The target is small ribosomal subunit protein bS20 from Chloroflexota, possibly a single domain of it.

Target sequence: MPNTKKNPSALKVERRDARKAIYRGIVRSSTRTEIKKVRSLIAAGKLTEAEEALRPALSALDKAAEKGVIHKNNAARRKSRLVAALSKAKELS

Starting binder, the first template: PPFDIDDKDPAQLERALRKLRKAIANMRSAKDLDEDDREDLRMLEEHYAAVKRRYRILIRRRRAQ

The two are predicted to dock like this:
Amino acid sequence: MPNTKKNPSALKVERRDARKAIYRGIVRSSTRTEIKKVRSLIAAGKLTEAEEALRPALSALDKAAEKGVIHKNNAARRKSRLVAALSKAKELS
Amino acid sequence: PPFDIDDKDPAQLERALRKLRKAIANMRSAKDLDEDDREDLRMLEEHYAAVKRRYRILIRRRRAQ
Repeated sequence: MPNTKKNPSALKVERRDARKAIYRGIVRSSTRTEIKKVRSLIAAGKLTEAEEALRPALSALDKAAEKGVIHKNNAARRKSRLVAALSKAKELS
Repeated sequence: PPFDIDDKDPAQLERALRKLRKAIANMRSAKDLDEDDREDLRMLEEHYAAVKRRYRILIRRRRAQ
């Protein structure tokens, strides 16, 4: 239902929520991009490039957890899976 | 935050909305989303809605001036 009546507290919360949403959305999107770069390079067999891309991806996950954008358990799980994927690919090469 | 987004500038909000929409579309097209990915998608959609509400408010204010 639309609500055209606004009080100062509601407007201030709306601004703060929007600013947080922009920040969190960009952090989630960029973190996923870093992860996809590593996975794409592994799939292409470009393991040296994948190893170079790994550090920024791990850093992005750590930063997202530090800022409360994703849960620390989520970050730890994704980091572990990404490292394991590269290690397995290196063993098969 | 490491970058500064002016939530009073409709052009920057439009850029943010485009980035969020692209991220959402990319995730929706993904084949094997796990539970963490599905949570990220839900949160991205919620973030998009919040930014779009702010954008609509700013556009109305600019047109009323």

Every structure and every effect described here is computed by a model, and none has been tested at the bench.

## Candidate 1: binder position 20

Problem: Residue 20 of the binder sits in its first helix. Real talk, is Leu20 to Ile bad news for binding?

Solution: No, good news: predicted binding improves, and Ile20 joins the template. Both the old and new side chains pack against the target's Gly25. Around them, binder Leu13 gains contact with the target's Ile22 and Lys19 with Ser29, while Ala16 loses Ile22 and Leu44 loses Gly25. This mixed exchange does not clearly explain the gain.

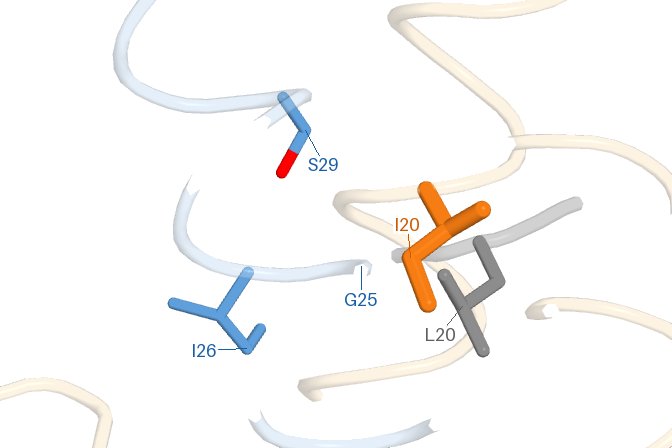
Close-up of Leu20 to Ile, with the old side chain in gray, the new one in orange and the target's Gly25, Ile26 and Ser29 in blue. These views use one predicted model apiece and draw its polar contacts as dashes; a bond that most other predictions lack is treated as absent in the text.

## Candidate 2: binder position 34

Problem: Residue 34 lies in the loop leading into the second helix. Is Asp34 to Leu a gain-of-affinity substitution?

Solution: No, it sharply reduces predicted affinity, and the template keeps Asp34. That aspartate forms a salt bridge with the target's Arg81. The model cannot place the leucine variant with confidence, so its new contacts are unknown. The likely reason is charge: leucine has none to offer an arginine.

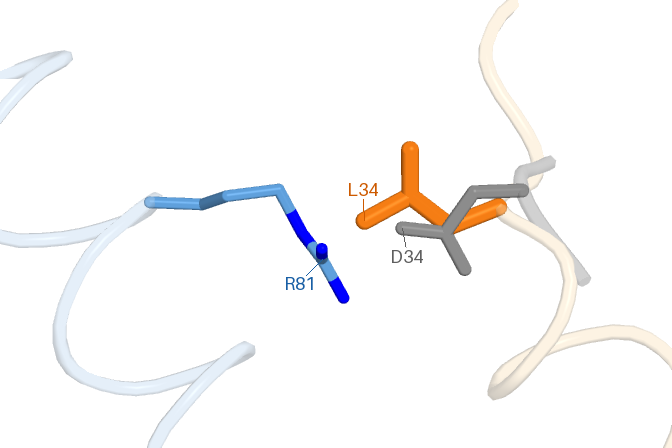
Close-up of Asp34 to Leu, with the variant laid onto the earlier design's pose beside the target's Arg81.

## Candidate 3: binder position 54

Problem: Residue 54 is in the second helix. What is the net effect on binding when the template is altered to give the Arg54 to Leu variant?

Solution: A large net gain in predicted binding, so Leu54 is carried forward. Arg54 packs on the target's Arg15 and Ala18, but its positive charge sits close to that of Arg15. Leu54 keeps both packing contacts, adds Glu14, and has no charge to clash. Next door, binder Arg53 now forms a salt bridge with Glu14. Swapping a repelled charge for a greasy side chain probably helps.

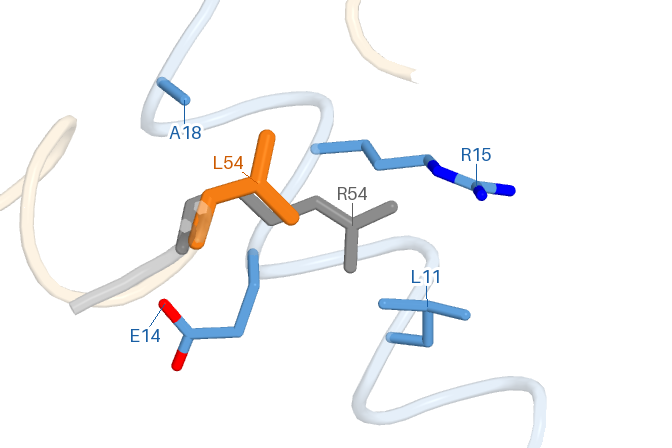
Close-up of Arg54 to Leu, with the old binder laid onto the new pose and the target's Leu11, Glu14, Arg15 and Ala18 shown.

## Candidate 4: binder position 3

Problem: Residue 3 is in the loop at the start of the binder. Real talk, is Phe3 to Asp bad news for binding?

Solution: No, it's neutral news: the prediction hardly moves, and the template keeps Phe3. The phenylalanine packs on the target's Arg19, Ile22, Tyr23 and Ile26, whereas the aspartate holds no lasting contact. Losing that much packing at no visible cost suggests that this end of the binder contributes little to the predicted strength.

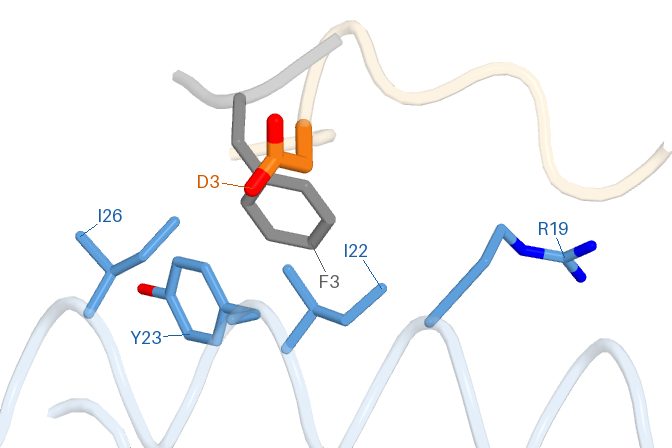
Close-up of Phe3 to Asp, with the target's Arg19, Ile22, Tyr23 and Ile26.

## Candidate 5: binder position 7

Problem: Residue 7 belongs to the same opening loop. Is Asp7 to Tyr a gain-of-affinity substitution?

Solution: No, predicted affinity falls steeply, and Asp7 stays. In the template, Asp7 makes salt bridges with the target's Arg15 and Arg19. Tyr7 still packs on both arginines and also reaches Ala18 and Ile22, so contact is not what is missing. The lost negative charge is the likelier cause.

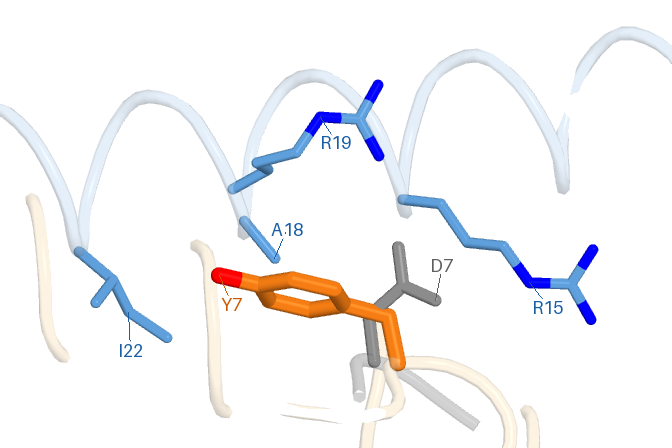
Close-up of Asp7 to Tyr, with the target's Arg15, Ala18, Arg19 and Ile22.

## Candidate 6: binder position 54 again

Problem: The second helix now carries Leu54. What is the net effect on binding when the template is altered to give the Leu54 to Gln variant?

Solution: A large net loss in predicted binding, so Leu54 remains. Leucine packs on the target's Glu14, Arg15 and Ala18; glutamine keeps only Ala18, and the neighboring salt bridge from binder Arg53 to Glu14 disappears. Glutamine is as uncharged as leucine, so removing the original arginine's charge is not enough. The spot seems to want a nonpolar side chain.

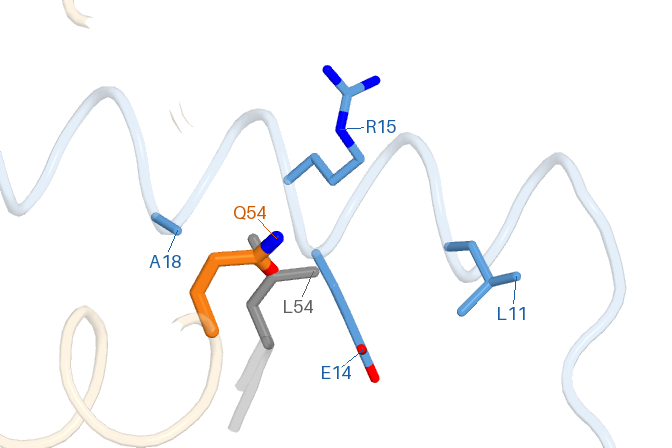
Close-up of Leu54 to Gln, with the target's Leu11, Glu14, Arg15 and Ala18.

## Candidate 7: binder position 2

Problem: Residue 2 is almost at the binder's first residue, in the loop. Real talk, is Pro2 to Val bad news for binding?

Solution: No, it's neutral news in the prediction, and the template keeps Pro2. Proline packs on the target's Tyr23, while valine settles on nothing in particular. As at position 3, the lost contact appears to be worth little.

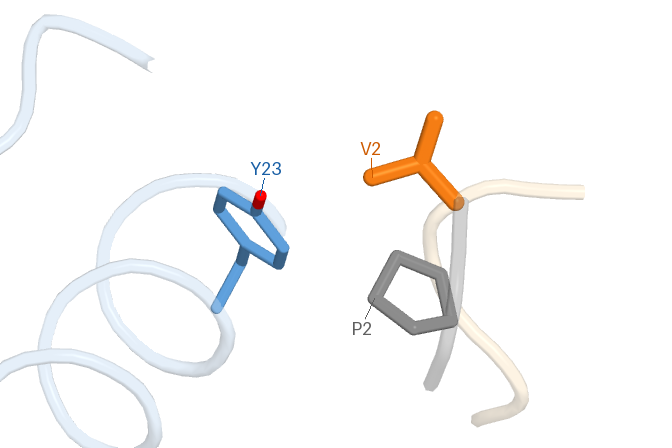
Close-up of Pro2 to Val, with the old binder laid onto the new pose beside the target's Tyr23.

## Candidate 8: binder position 30

Problem: Residue 30 is in the loop between the helices. Is Ala30 to Ile a gain-of-affinity substitution?

Solution: No, predicted affinity is essentially unchanged, and Ala30 stays. Both side chains only graze the target's Arg32, so the extra bulk finds little to press against. Elsewhere, binder Asp36 gains a hydrogen bond to Asn74 and Asp40 a salt bridge with Arg32, yet neither shows up as a benefit.

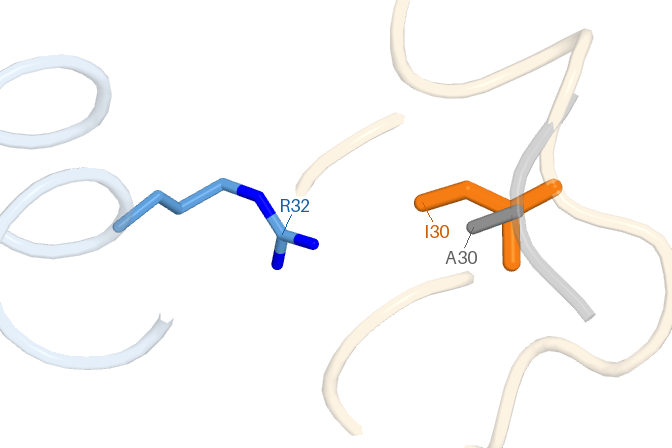
Close-up of Ala30 to Ile, with the target's Arg32.

## Candidate 9: binder positions 16 and 36

Problem: Position 16 is in the first helix and position 36 in the second. What is the net effect on binding when the template is altered to give the Ala16 to Lys, Asp36 to Gly variant?

Solution: A large net loss in predicted binding, and neither substitution is kept. Ala16 packs on the target's Ile22. Asp36 forms salt bridges with Arg77 and Arg81, packs on Asn74 and Arg78, and hydrogen-bonds to Arg78 through its backbone. The variant has no reliable modelled placement. Glycine removes a useful negative charge and lysine adds a positive one near a basic surface, but the pair cannot be untangled.

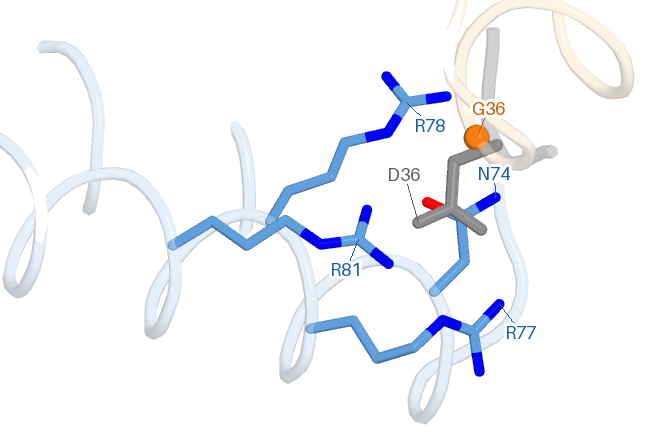
Close-up of Asp36 to Gly, with the variant laid onto the earlier design's pose beside the target's Asn74, Arg77, Arg78 and Arg81.

## Candidate 10: binder positions 40 and 51

Problem: Both residues are in the second helix. Real talk, is Asp40 to Asn with Val51 to Gly bad news for binding?

Solution: Yes, predicted binding suffers badly, and the template is unchanged. Asp40 bridges the target's Arg28 and Arg78; Asn40 keeps a hydrogen bond to Arg28 but has no charge for a salt bridge. Val51 packs on Ile22, which Gly51 scarcely reaches. Lost charge and lost bulk are both plausible causes, and their shares are unknown.

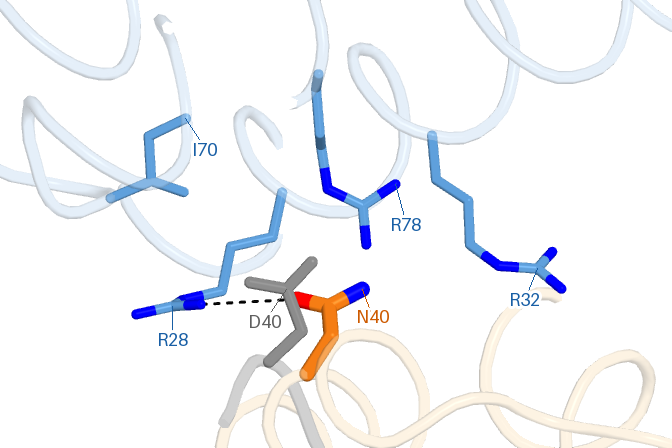
Close-up of Asp40 to Asn, with the target's Arg28, Arg32, Ile70 and Arg78.

## Candidate 11: binder position 8

Problem: Residue 8 is in the opening loop. Is Lys8 to Gln a gain-of-affinity substitution?

Solution: No, predicted affinity is about the same, and Lys8 stays. Lysine packs on the target's Arg15 despite their matching charges, and glutamine packs there too. Relieving this repulsion brings no visible gain, perhaps because the lysine's charge was costing little.

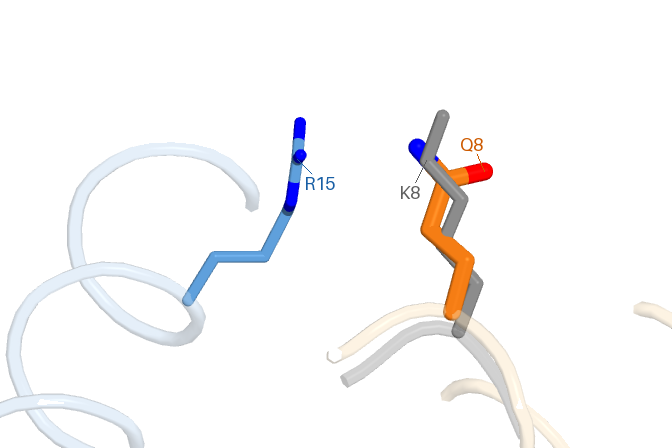
Close-up of Lys8 to Gln, with the target's Arg15.

## Candidate 12: binder position 50

Problem: Residue 50 is in the second helix. What is the net effect on binding when the template is altered to give the Ala50 to Tyr variant?

Solution: A large net loss in predicted binding, so Ala50 remains. The alanine lies just within reach of the target's Asp17, Ala18 and Ala21, and the tyrosine packs on Ala21. More contact here does not mean a better design; the ring is probably too bulky for the space.

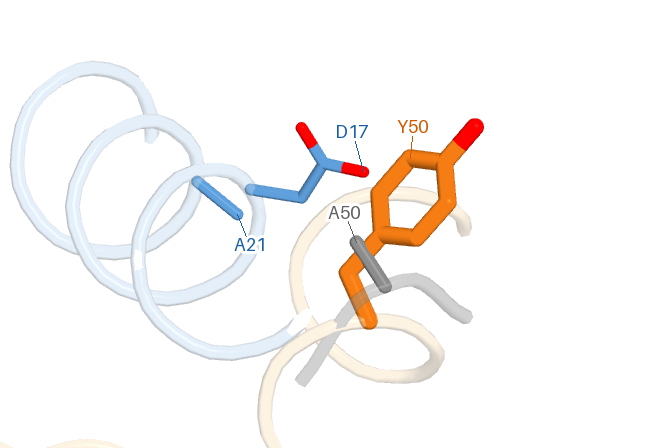
Close-up of Ala50 to Tyr, with the target's Asp17 and Ala21.

## Candidate 13: binder positions 7 and 47

Problem: Position 7 is in the opening loop and position 47 in the second helix. Real talk, is Asp7 to Tyr with His47 to Ile bad news for binding?

Solution: Yes, predicted binding drops heavily, and both original residues stay. Asp7 supplies salt bridges to the target's Arg15 and Arg19; His47 packs on Ala21 and Arg24 and hydrogen-bonds to Arg28. The variant's pose is too uncertain to read. Asp7 to Tyr was already harmful alone, so this result says little about Ile47.

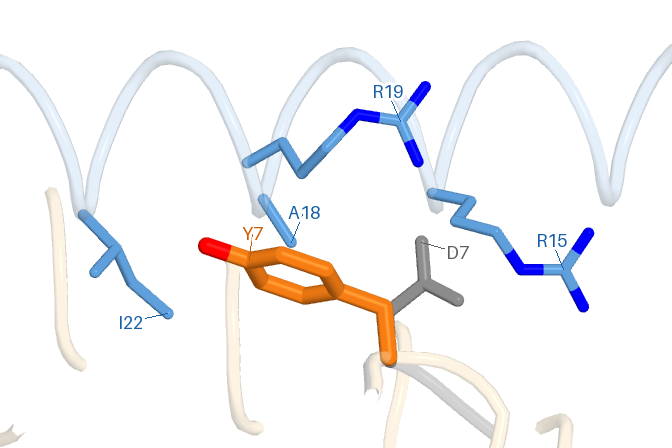
Close-up of Asp7 to Tyr, with the target's Arg15, Ala18, Arg19 and Ile22.

## Candidate 14: binder position 43

Problem: Residue 43 is in the second helix. Is Met43 to Tyr a gain-of-affinity substitution?

Solution: No, it greatly reduces predicted affinity, and Met43 stays. Both side chains pack on the target's Arg28. Around Tyr43, however, binder Asp34 loses its salt bridge with Arg81, Leu44 its packing on Arg28, and His47 its hydrogen bond to Arg28. The rigid, bulky ring may be disturbing its neighbors.

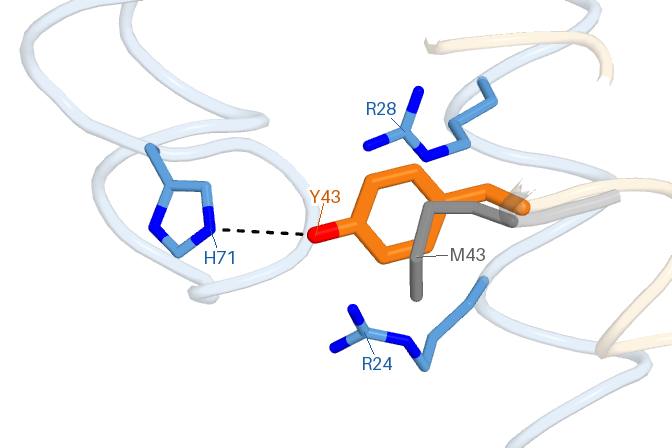
Close-up of Met43 to Tyr, with the target's Arg24, Arg28 and His71.

## Candidate 15: binder positions 44 and 47

Problem: Both residues are in the second helix. What is the net effect on binding when the template is altered to give the Leu44 to Phe, His47 to Glu variant?

Solution: A net gain in predicted binding, and both substitutions are carried forward. Leu44 packs on the target's Arg28 alone; Phe44 covers Gly25, Arg28, Ser29 and Arg32. Glu47 keeps the histidine's packing on Ala21 and Arg24 and adds salt bridges with Arg24 and Arg28. A broad ring and a negative charge both suit this surface, though the gain belongs to the pair.

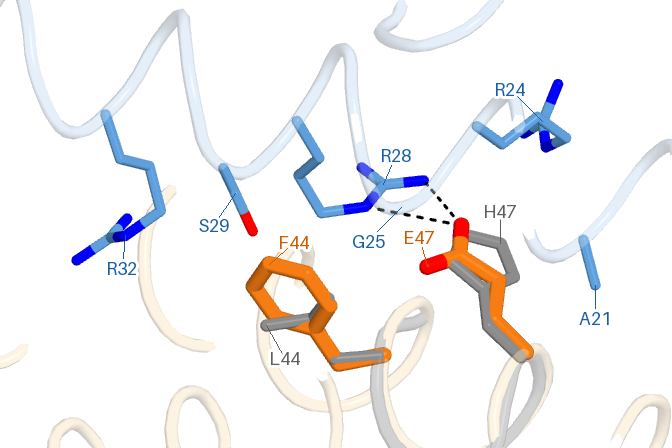
Close-up of Leu44 to Phe and His47 to Glu, with the target's Ala21, Arg24, Gly25, Arg28, Ser29 and Arg32.

## Candidate 16: binder position 19

Problem: Residue 19 is in the first helix. Real talk, is Lys19 to Met bad news for binding?

Solution: No, it's neutral news in the prediction, and Lys19 stays. Lysine has no lasting contact with the target, while methionine packs on Gly25 and Ile26. The contacts alone do not show why this added packing brings no gain.

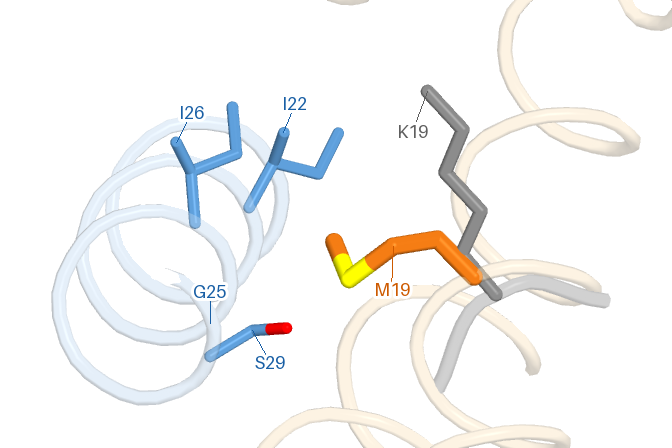
Close-up of Lys19 to Met, with the target's Ile22, Gly25, Ile26 and Ser29.

## Candidate 17: binder position 27

Problem: Residue 27 is also in the first helix. Is Met27 to Ala a gain-of-affinity substitution?

Solution: No, predicted affinity is about the same, and Met27 stays. Methionine packs on the target's Arg32, which the shorter alanine only just touches. That contact seems to be worth little here.

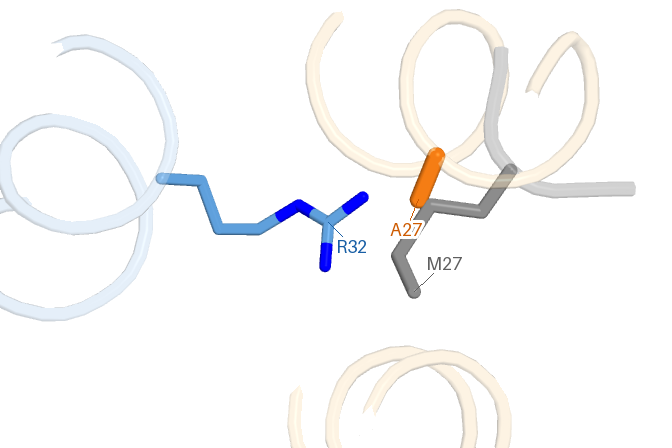
Close-up of Met27 to Ala, with the target's Arg32.

## The final design

The best design overall is the template from candidate 15. It carries Ile20, Leu54, Phe44 and Glu47, and its predicted binding is far better than the starting design's.

Final sequence: PPFDIDDKDPAQLERALRKIRKAIANMRSAKDLDEDDREDLRMFEEEYAAVKRLYRILIRRRRAQ

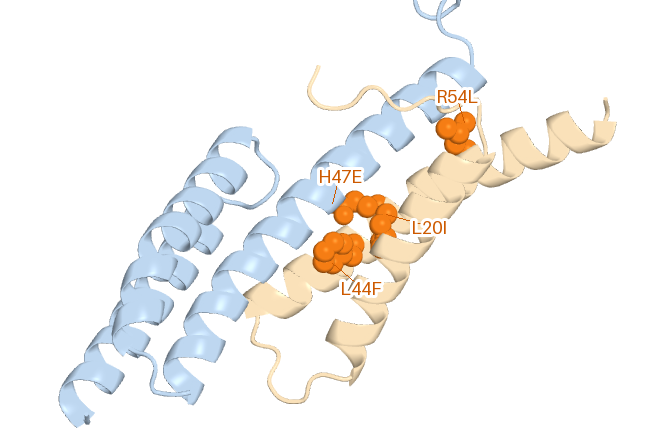
The whole final complex, with the target in pale blue, the binder in pale orange and the side chains that differ from the start as orange spheres.

## What this target wants from a binder

The predictions favor a second helix that meets the target's many arginines with negative charge. Asp34, just before that helix, and Asp7, in the opening loop, have the clearest support: replacing either one alone is predicted to be very costly. Asp36 and Asp40 probably matter too, but each was changed only alongside another residue. Glu47 fits the same pattern, with its gain shared with Phe44.

Between those charges, the predictions favor well-fitted nonpolar side chains. Position 54 wants leucine rather than arginine or glutamine. Phe44 offers broad packing, Met43 is preferred to tyrosine, and position 50 is best left small. At position 20, isoleucine is preferred to leucine, for reasons the contacts leave open.

Positions 2, 3, 8, 19, 27 and 30 tolerate the substitutions tried, so they look like poor places to seek large gains. What to avoid is giving up an acid that pairs with an arginine, putting a polar side chain at position 54, or forcing a bulky ring into positions 43 or 50. Added contact is not enough by itself: the tyrosines at 7 and 50 both touch the target, and both are predicted to weaken binding.